Fitting a minibinder to a greasy patch with charged edges

A protein surface that mixes oily side chains, exposed backbone and scattered charges poses an awkward problem. A binder has to cover the oily parts without stripping water from polar groups that then find no partner. Here that surface belongs to the N-terminal MTTase domain of tRNA-2-methylthio-N(6)-dimethylallyladenosine synthase from Syntrophus aciditrophicus.

The target sequence: KHIYIQTLGCQMNVHDSEQIAALMEEKGYICTEDANEADLIILNTCSIREKAAQKAKSQLGRYRNLKRKKRNLLIGVGGCLAQQLGDELLTKVPDIDFIFGTHNIHQLPDFISRIEK

The starting minibinder, 89 residues long: GDKEQEKLTKEMVKLFKKAKKMSEKENEKFLREFKKVLKKYPGANVNKFIFVLLMAIKSPELKKKLIDEVLKERPEFEKYKDFAELMVQ

Here is the predicted structure of the unmutated complex.
């Protein structure tokens, strides 16, 4: 199974994304640079600035189209994006399967295994 | 289907805005409103709203009650239970 991780924002987000990649690779996931190949998409962003928030919204729109084509596709989003987007996340963004924060990262592999069943 | 999902979305946006601003005095009223919305729209997908509300709510007690209510009304949420409960703290 393939994981596509998109990282937007600061250096702390890059570190978290590297940790997520390592944890999922231990469970047999293969990282891909092509979202079309993915079985799991992680959008790891903390939208501190308006430009980053707009790019995150655009990327979530793209993933909505992919999810319509791939019924098994899972989409996870970093927690601070959810709070910053507010009602736009709830009304205009594709179906998100889960939201995660720093306290959830170590639990992601087990959680993903459970919801894939 | 689509109209039910759209109506649920509008109600959940209202709940999210309340959750961001409310005091602890309003927790029980919020939970009652949440229960009504869940029961009113049984065919609508609620997953992302649950996680968004868990991020916005400050009270761990209210978060636990919200998860319990979702599990009562949406048994399929059981596979998300352990992950959602990690968000309580």
């Amino acid at each position: 199974k393939h994981i596509y991780i998109q990282t937007l924002g600061c250096q702390m987000n890059v570190h978290d994304s590297e940790q997520i990649a390592a944890l999922m690779e231990e469970k047999g996931y293969i990282c891909t640079e092509d979202a079309n190949e993915a079985d799991l998409i992680i959008l790891n962003t903390c939208s501190i600035r308006e430009k980053a928030a707009q790019k995150a919204k655009s990327q979530l729109g793209r993933y909505r189209n992919l999810k319509r084509k791939k019924r098994n596709l899972l989409i996870g989003v970093g927690g601070c994006l959810a709070q910053q987007l507010g009602d736009e996340l709830l009304t205009k963004v594709p179906d998100i399967d889960f939201i995660f924060g720093t306290h959830n990262i170590h639990q992601l592999p087990d959680f993903i295994s459970r919801i894939e069943k | 289907g689509d109209k039910e999902q759209e109506k649920l979305t509008k109600e959940m946006v209202k709940l999210f805005k309340k959750a961001k601003k409310m005091s602890e005095k309003e927790n029980e009223k919020f939970l009652r409103e949440f229960k009504k919305v869940l029961k009113k729209y049984p065919g609508a997908n609620v997953n992302k709203f649950i996680f968004v509300l868990l991020m916005a709510i400050k009270s761990p007690e209210l978060k636990k009650k919200l998860i319990d209510e979702v599990l009562k009304e949406r048994p399929e949420f059981e596979k998300y239970k352990d992950f959602a409960e990690l968000m309580v703290q």

Every structure and binding change here comes from a computer prediction of the interface, not from a measurement. Each variant is built on the best design so far, called the reference, and compared with it. Edited positions always belong to the binder.

We begin with K to W at position 48 and M to Y at position 55, which likely tie with the starting design on binding. Both sit in helix 3. K48 hydrogen-bonds to the backbone of target L90 and V93, and tryptophan trades those bonds for wider packing, including target V77, L85 and I96. Y55 keeps methionine's contacts and adds target I99. Gains and losses may cancel, and neither edit is kept.

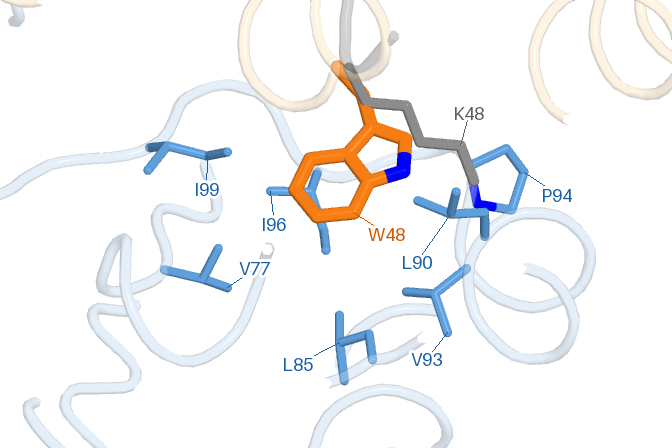
K to W at position 48, with the old side chain gray, the new one orange, and target residues including L90, V93 and I96 blue. Each close-up shows one of several predicted models, with close polar atoms joined by dashes; the text counts only contacts that most of the models share.

Grafting on K to R at position 17 and F to M at position 83 slightly improves the predicted grip. In helix 1, arginine preserves lysine's salt bridge to target D87. In helix 5, methionine keeps target F98 and F111 but gives up F100, N104 and L108. These contacts don't explain the small gain, but both edits enter the reference.

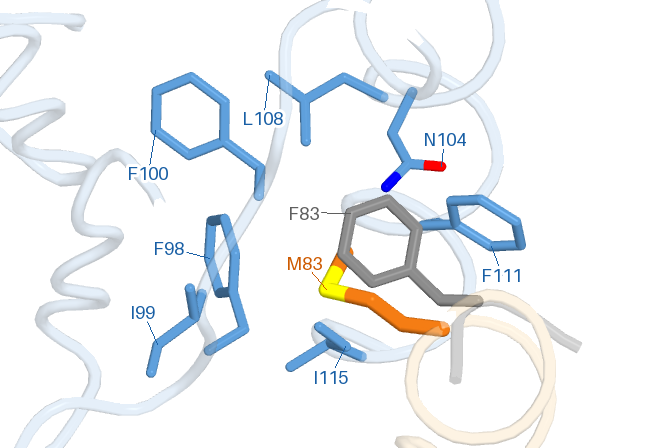
F to M at position 83, beside target F98, F100, L108 and F111.

The predicted outcome of reversing one edit, M to F at position 83, is no real change in binding. The ring recovers target F100, N104 and L108, yet either large hydrophobic side chain seems to suit this aromatic patch. M83 stays.

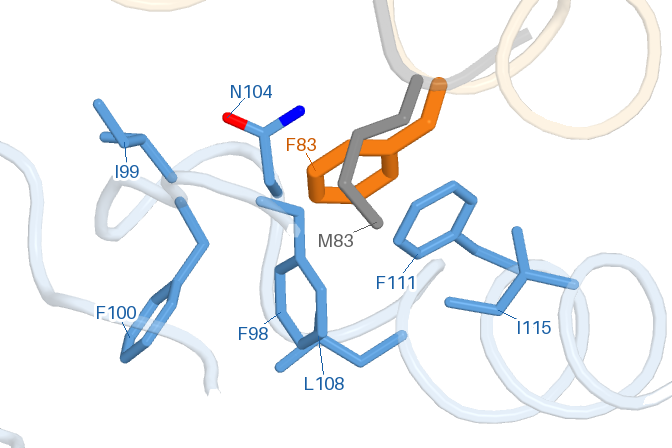
M to F at position 83, beside target F98, F100, N104 and F111.

Next is V to L at position 13, and the variant is expected to bind about as tightly as the reference. Valine touches target L90 from helix 1, and the longer leucine also reaches D87 and T91. The extra reach brings no evident benefit, so V13 remains.

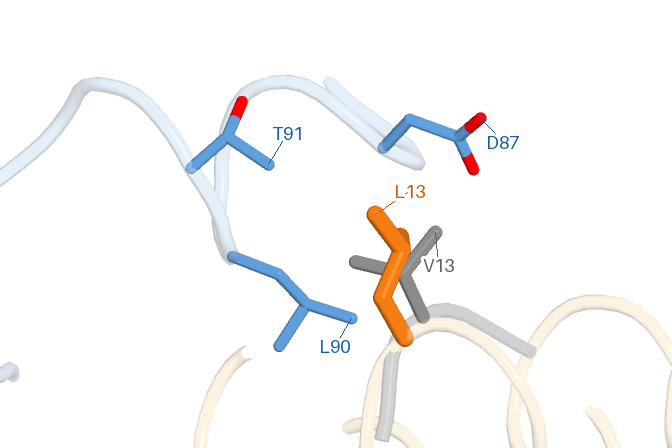
V to L at position 13, with target D87, L90 and T91.

Predicted affinity after K to M at position 48 and M to K at position 55 stands far below that of the reference. No reliable bound arrangement emerges, so only the old contacts offer clues. Methionine cannot make lysine's hydrogen bonds to the target backbone, and K55 puts a charge where M55 lay against target A82, Q83 and I99. Since an earlier variant gave up those bonds without a net loss, the charge is the likelier culprit. Both edits are dropped.

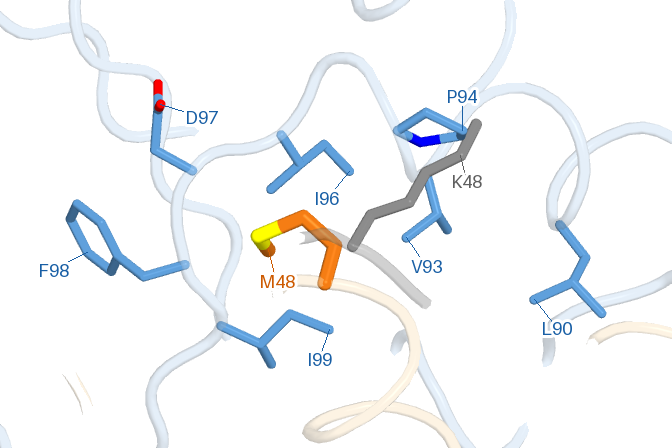
K to M at position 48, with target L90, V93 and I96.

With V to L at position 52, the binder is modelled to associate about as readily as the reference. Either side chain rests on target L89 and L90 from helix 3, suggesting that valine already supplies enough hydrocarbon. V52 stays.

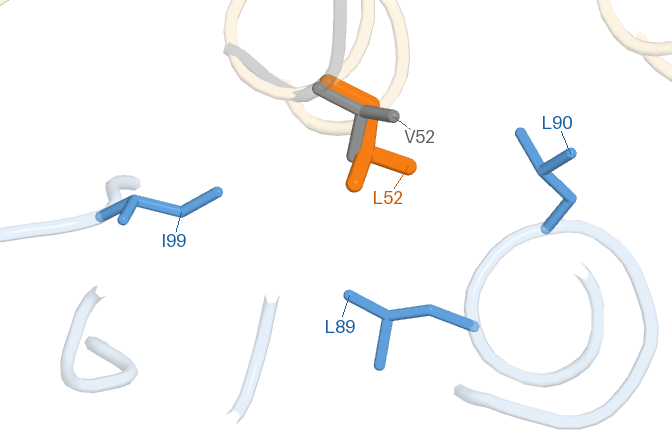
V to L at position 52, near target L89, L90 and I99.

Against the reference, N to L at position 47, D to Y at position 82 and M to V at position 83 likely lose on binding. The variant cannot be placed on the target with confidence. N47 only grazed the surface, but tyrosine cannot replace D82's salt bridge to target R114, and valine has less reach toward target F98 and F111. Any of the three could contribute, and none is kept.

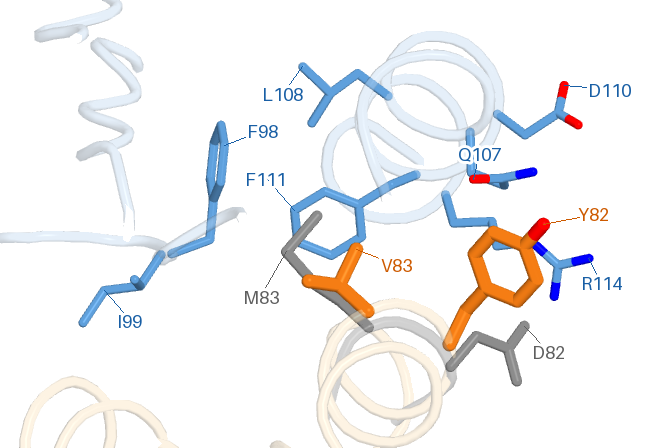
D to Y at position 82 and M to V at position 83, with target F98, F111 and R114.

Introducing M to L at position 12, Y to L at position 80 and L to S at position 86 loosens the computed grip. Position 12 still just brushes target L90. L80 keeps target I115 but loses tyrosine's contact with D97, while S86 swaps packing on target N104 for a hydrogen bond. A new hydrogen bond does not guarantee a gain, and the reference stands.

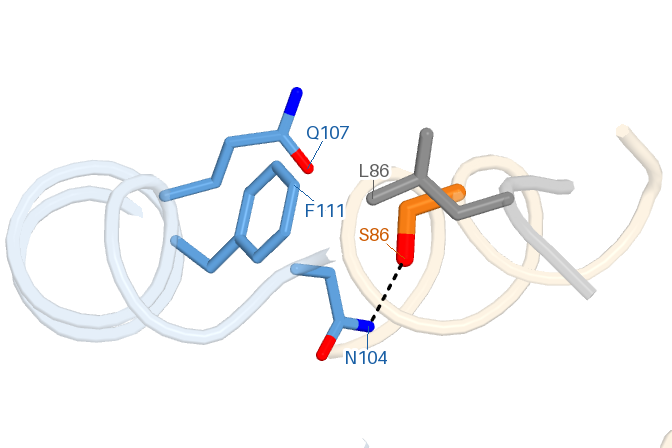
L to S at position 86, near target N104, Q107 and F111.

The outcome of N to F at position 47, V to I at position 52 and L to T at position 86 is a predicted loss of binding. F47 finds no stable partner, I52 trades target L89 for V93 and I99, and T86 leaves target N104 and F111 for Q107. The binder shifts, and its K48 loses backbone bonds to target L90 and V93 while gaining one to P94. That displacement may be the cost. All three edits are discarded.

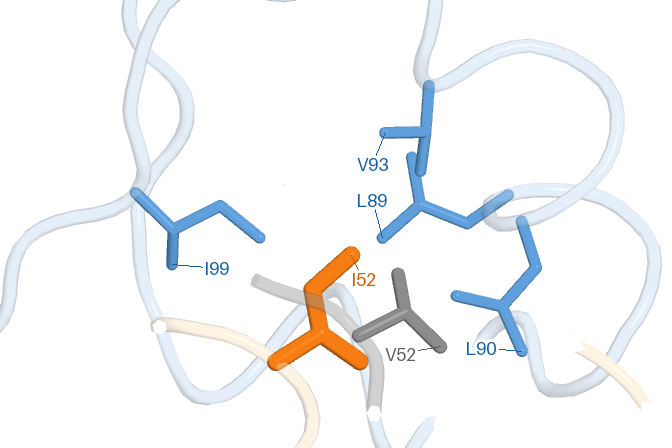
V to I at position 52, among target L89, L90, V93 and I99.

Next come K to S at position 25, N to K at position 45 and F to H at position 49, giving a binder predicted to be tighter than the reference. Position 25 makes no lasting contact either way. The loop residue at 45, previously unengaged, now lies against target D95, where a positive charge plausibly helps. H49 keeps the contact with target L90 using a more polar ring, and binder N47 gains a hydrogen bond to the backbone of target D97. The credit cannot be divided, and all three edits carry forward.

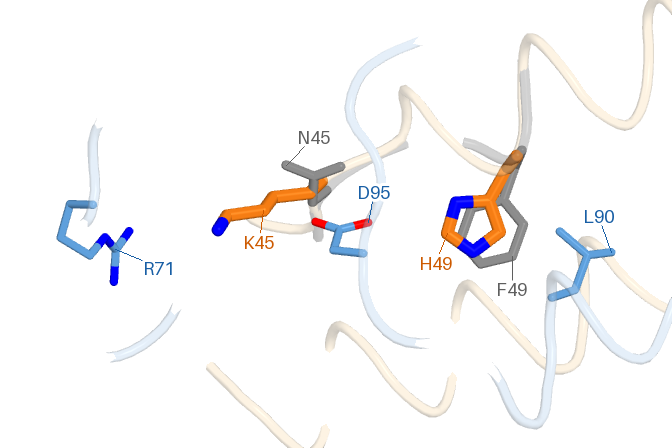
F to H at position 49 and N to K at position 45, with target R71, L90 and D95.

Modelled affinity after V to I at position 13, K to G at position 48 and M to F at position 83 stands about level with that of the reference. Glycine forfeits lysine's hydrogen bonds, but I13 adds target D87, F83 covers target L108 and I115 as well as F98 and F111, and binder H49 bonds to the backbone of target L90. These additions may compensate. The reference is unchanged.

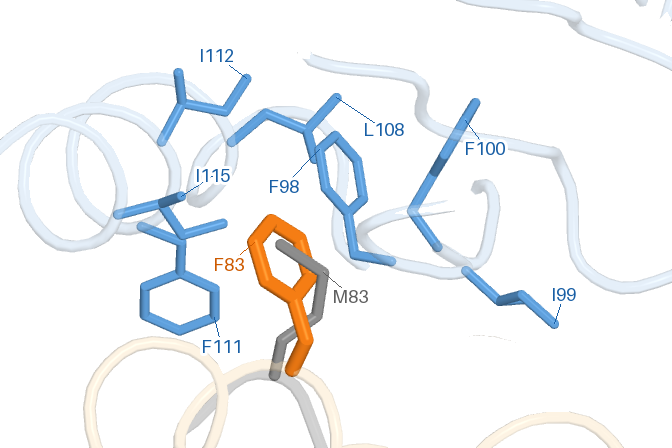
M to F at position 83, among target F98, L108, F111 and I115.

With L to Q at position 86, the binder is expected to associate more readily than the reference. Glutamine keeps target F111 and loses N104, while binder M83 gains target I115. The contacts offer no clear cause, though a long side chain with a polar tip may suit a partly exposed spot. This edit acts alone, so it earns the credit and joins the reference.

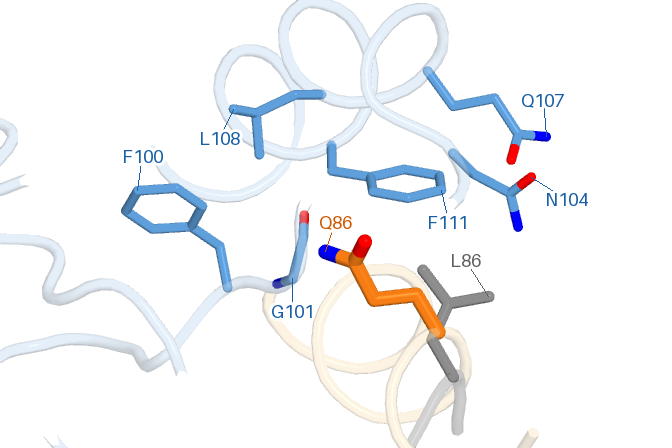
L to Q at position 86, near target N104, Q107 and F111.

Against this reference, M to Y at position 12, N to Y at position 47 and M to V at position 83 likely lose heavily on binding. Both tyrosines merely skim the target, as their predecessors did. Valine retains target F98 and F111 but loses L108 and I115, and binder K45 ends up near the like charge of target K67. Underfilling the hydrophobic patch is a reasonable but unproven explanation. Nothing is retained.

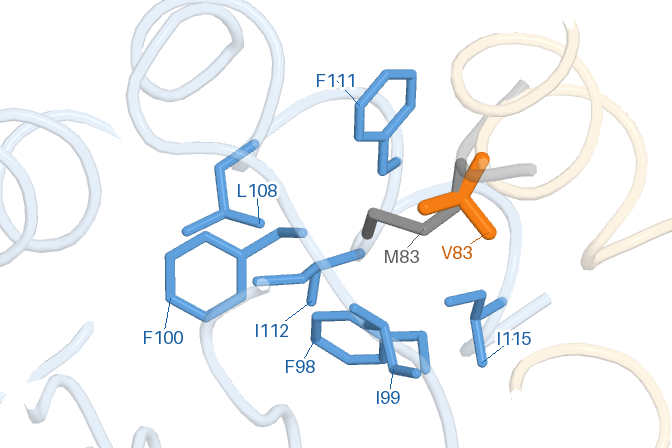
M to V at position 83, with target F98, L108, F111 and I115.

Grafting F to W at position 16 onto the reference leaves its predicted grip essentially unchanged. Both rings cover target G86, D87 and L90. Elsewhere, some packing is gained while binder R17 loses its salt bridge to target D87. F16 stays.

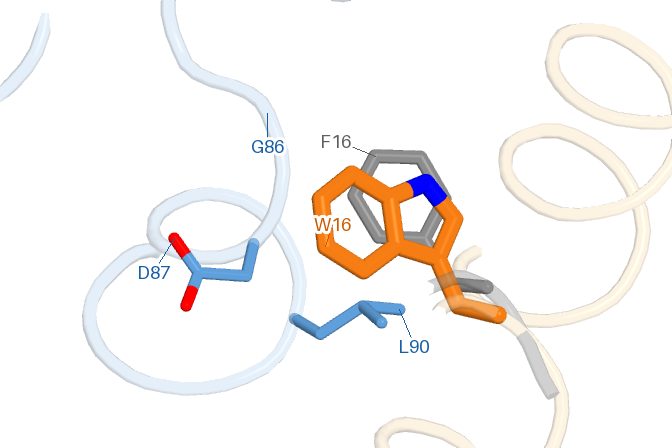
F to W at position 16, beside target G86, D87 and L90.

The outcome of E to D at position 28, L to I at position 71 and M to F at position 87 is a computed gain in binding. Positions 28 and 71 have no consistent target contact before or after. In helix 5, F87 keeps methionine's contact with target I99 and adds F100. Aromatic packing is an appealing explanation, though the other edits could act through the binder's fold. All three enter the reference.

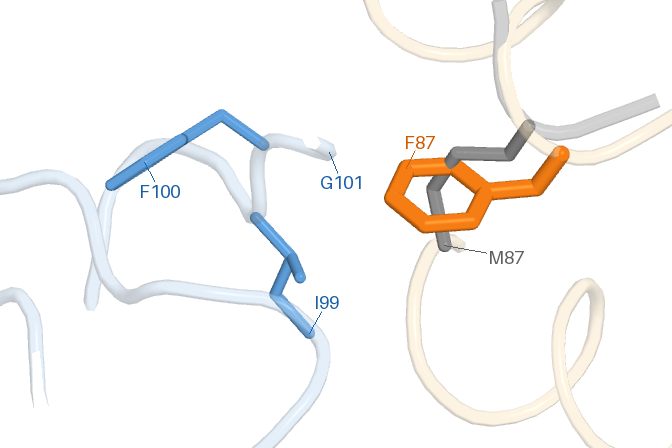
M to F at position 87, beside target I99, F100 and G101.

Next are K to N at position 45, Q to L at position 86 and F to Y at position 87, and the variant is predicted to bind far more loosely than the reference. N45 still touches target D95, but without a complementary charge. L86 regains target N104 while undoing a favorable edit. Y87 hydrogen-bonds to the backbone of target I99 but loses F100. Each could contribute, and all are rejected.

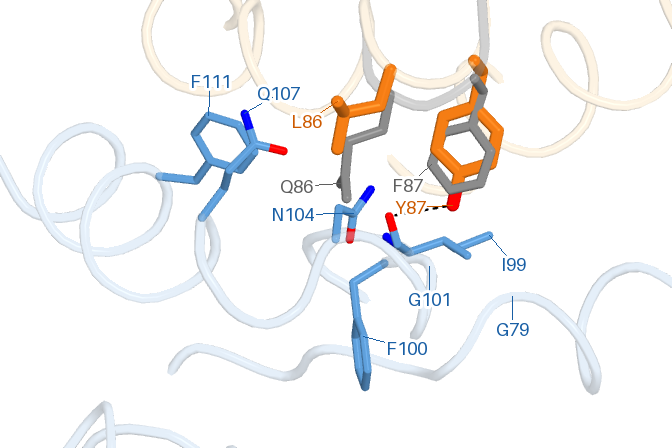
Q to L at position 86 and F to Y at position 87, with target I99, F100, N104 and F111.

The best design overall carries R17, S25, D28, K45, H49, I71, M83, Q86 and F87. It is predicted to bind far better than the start, with a confidently modelled interface.

Its sequence: GDKEQEKLTKEMVKLFRKAKKMSESENDKFLREFKKVLKKYPGAKVNKHIFVLLMAIKSPELKKKLIDEVIKERPEFEKYKDMAEQFVQ

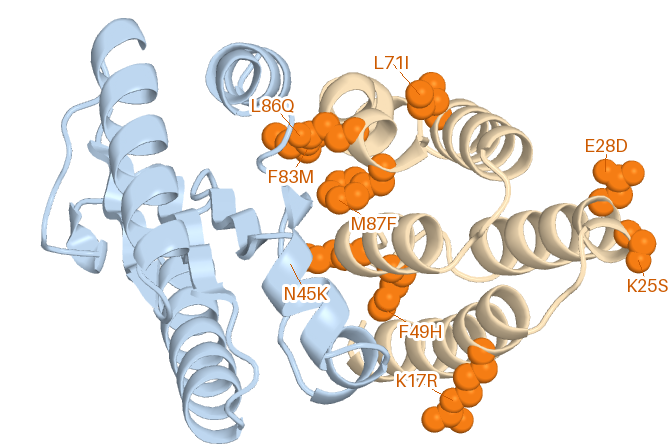
The final complex, with the target pale blue, the binder pale orange and side chains that differ from the start as orange spheres.

The predictions favor a binder that covers two neighboring hydrophobic areas. Binder V13, F16, H49 and V52 gather around target L90, while F51, M55, Y80, M83 and F87 cover the target's F98 to F100 strand and nearby F111 and I115. Position 83 does well with methionine or phenylalanine, and the best design has a plain aromatic ring at 87. Extra bulk at 13, 16 or 52 brings no clear advantage.

Around that core, the predictions favor complementary charges, with R17 at target D87, K45 near target D95 and D82 at target R114, plus glutamine over leucine at 86. Binder N47 and K48 bond to the target backbone, although K48 can be replaced in some combinations. The things to avoid, each seen only alongside other edits, are lysine at 55, valine at 83, large hydrophobic or aromatic residues at 47, short polar residues at 86 and tyrosine at 87.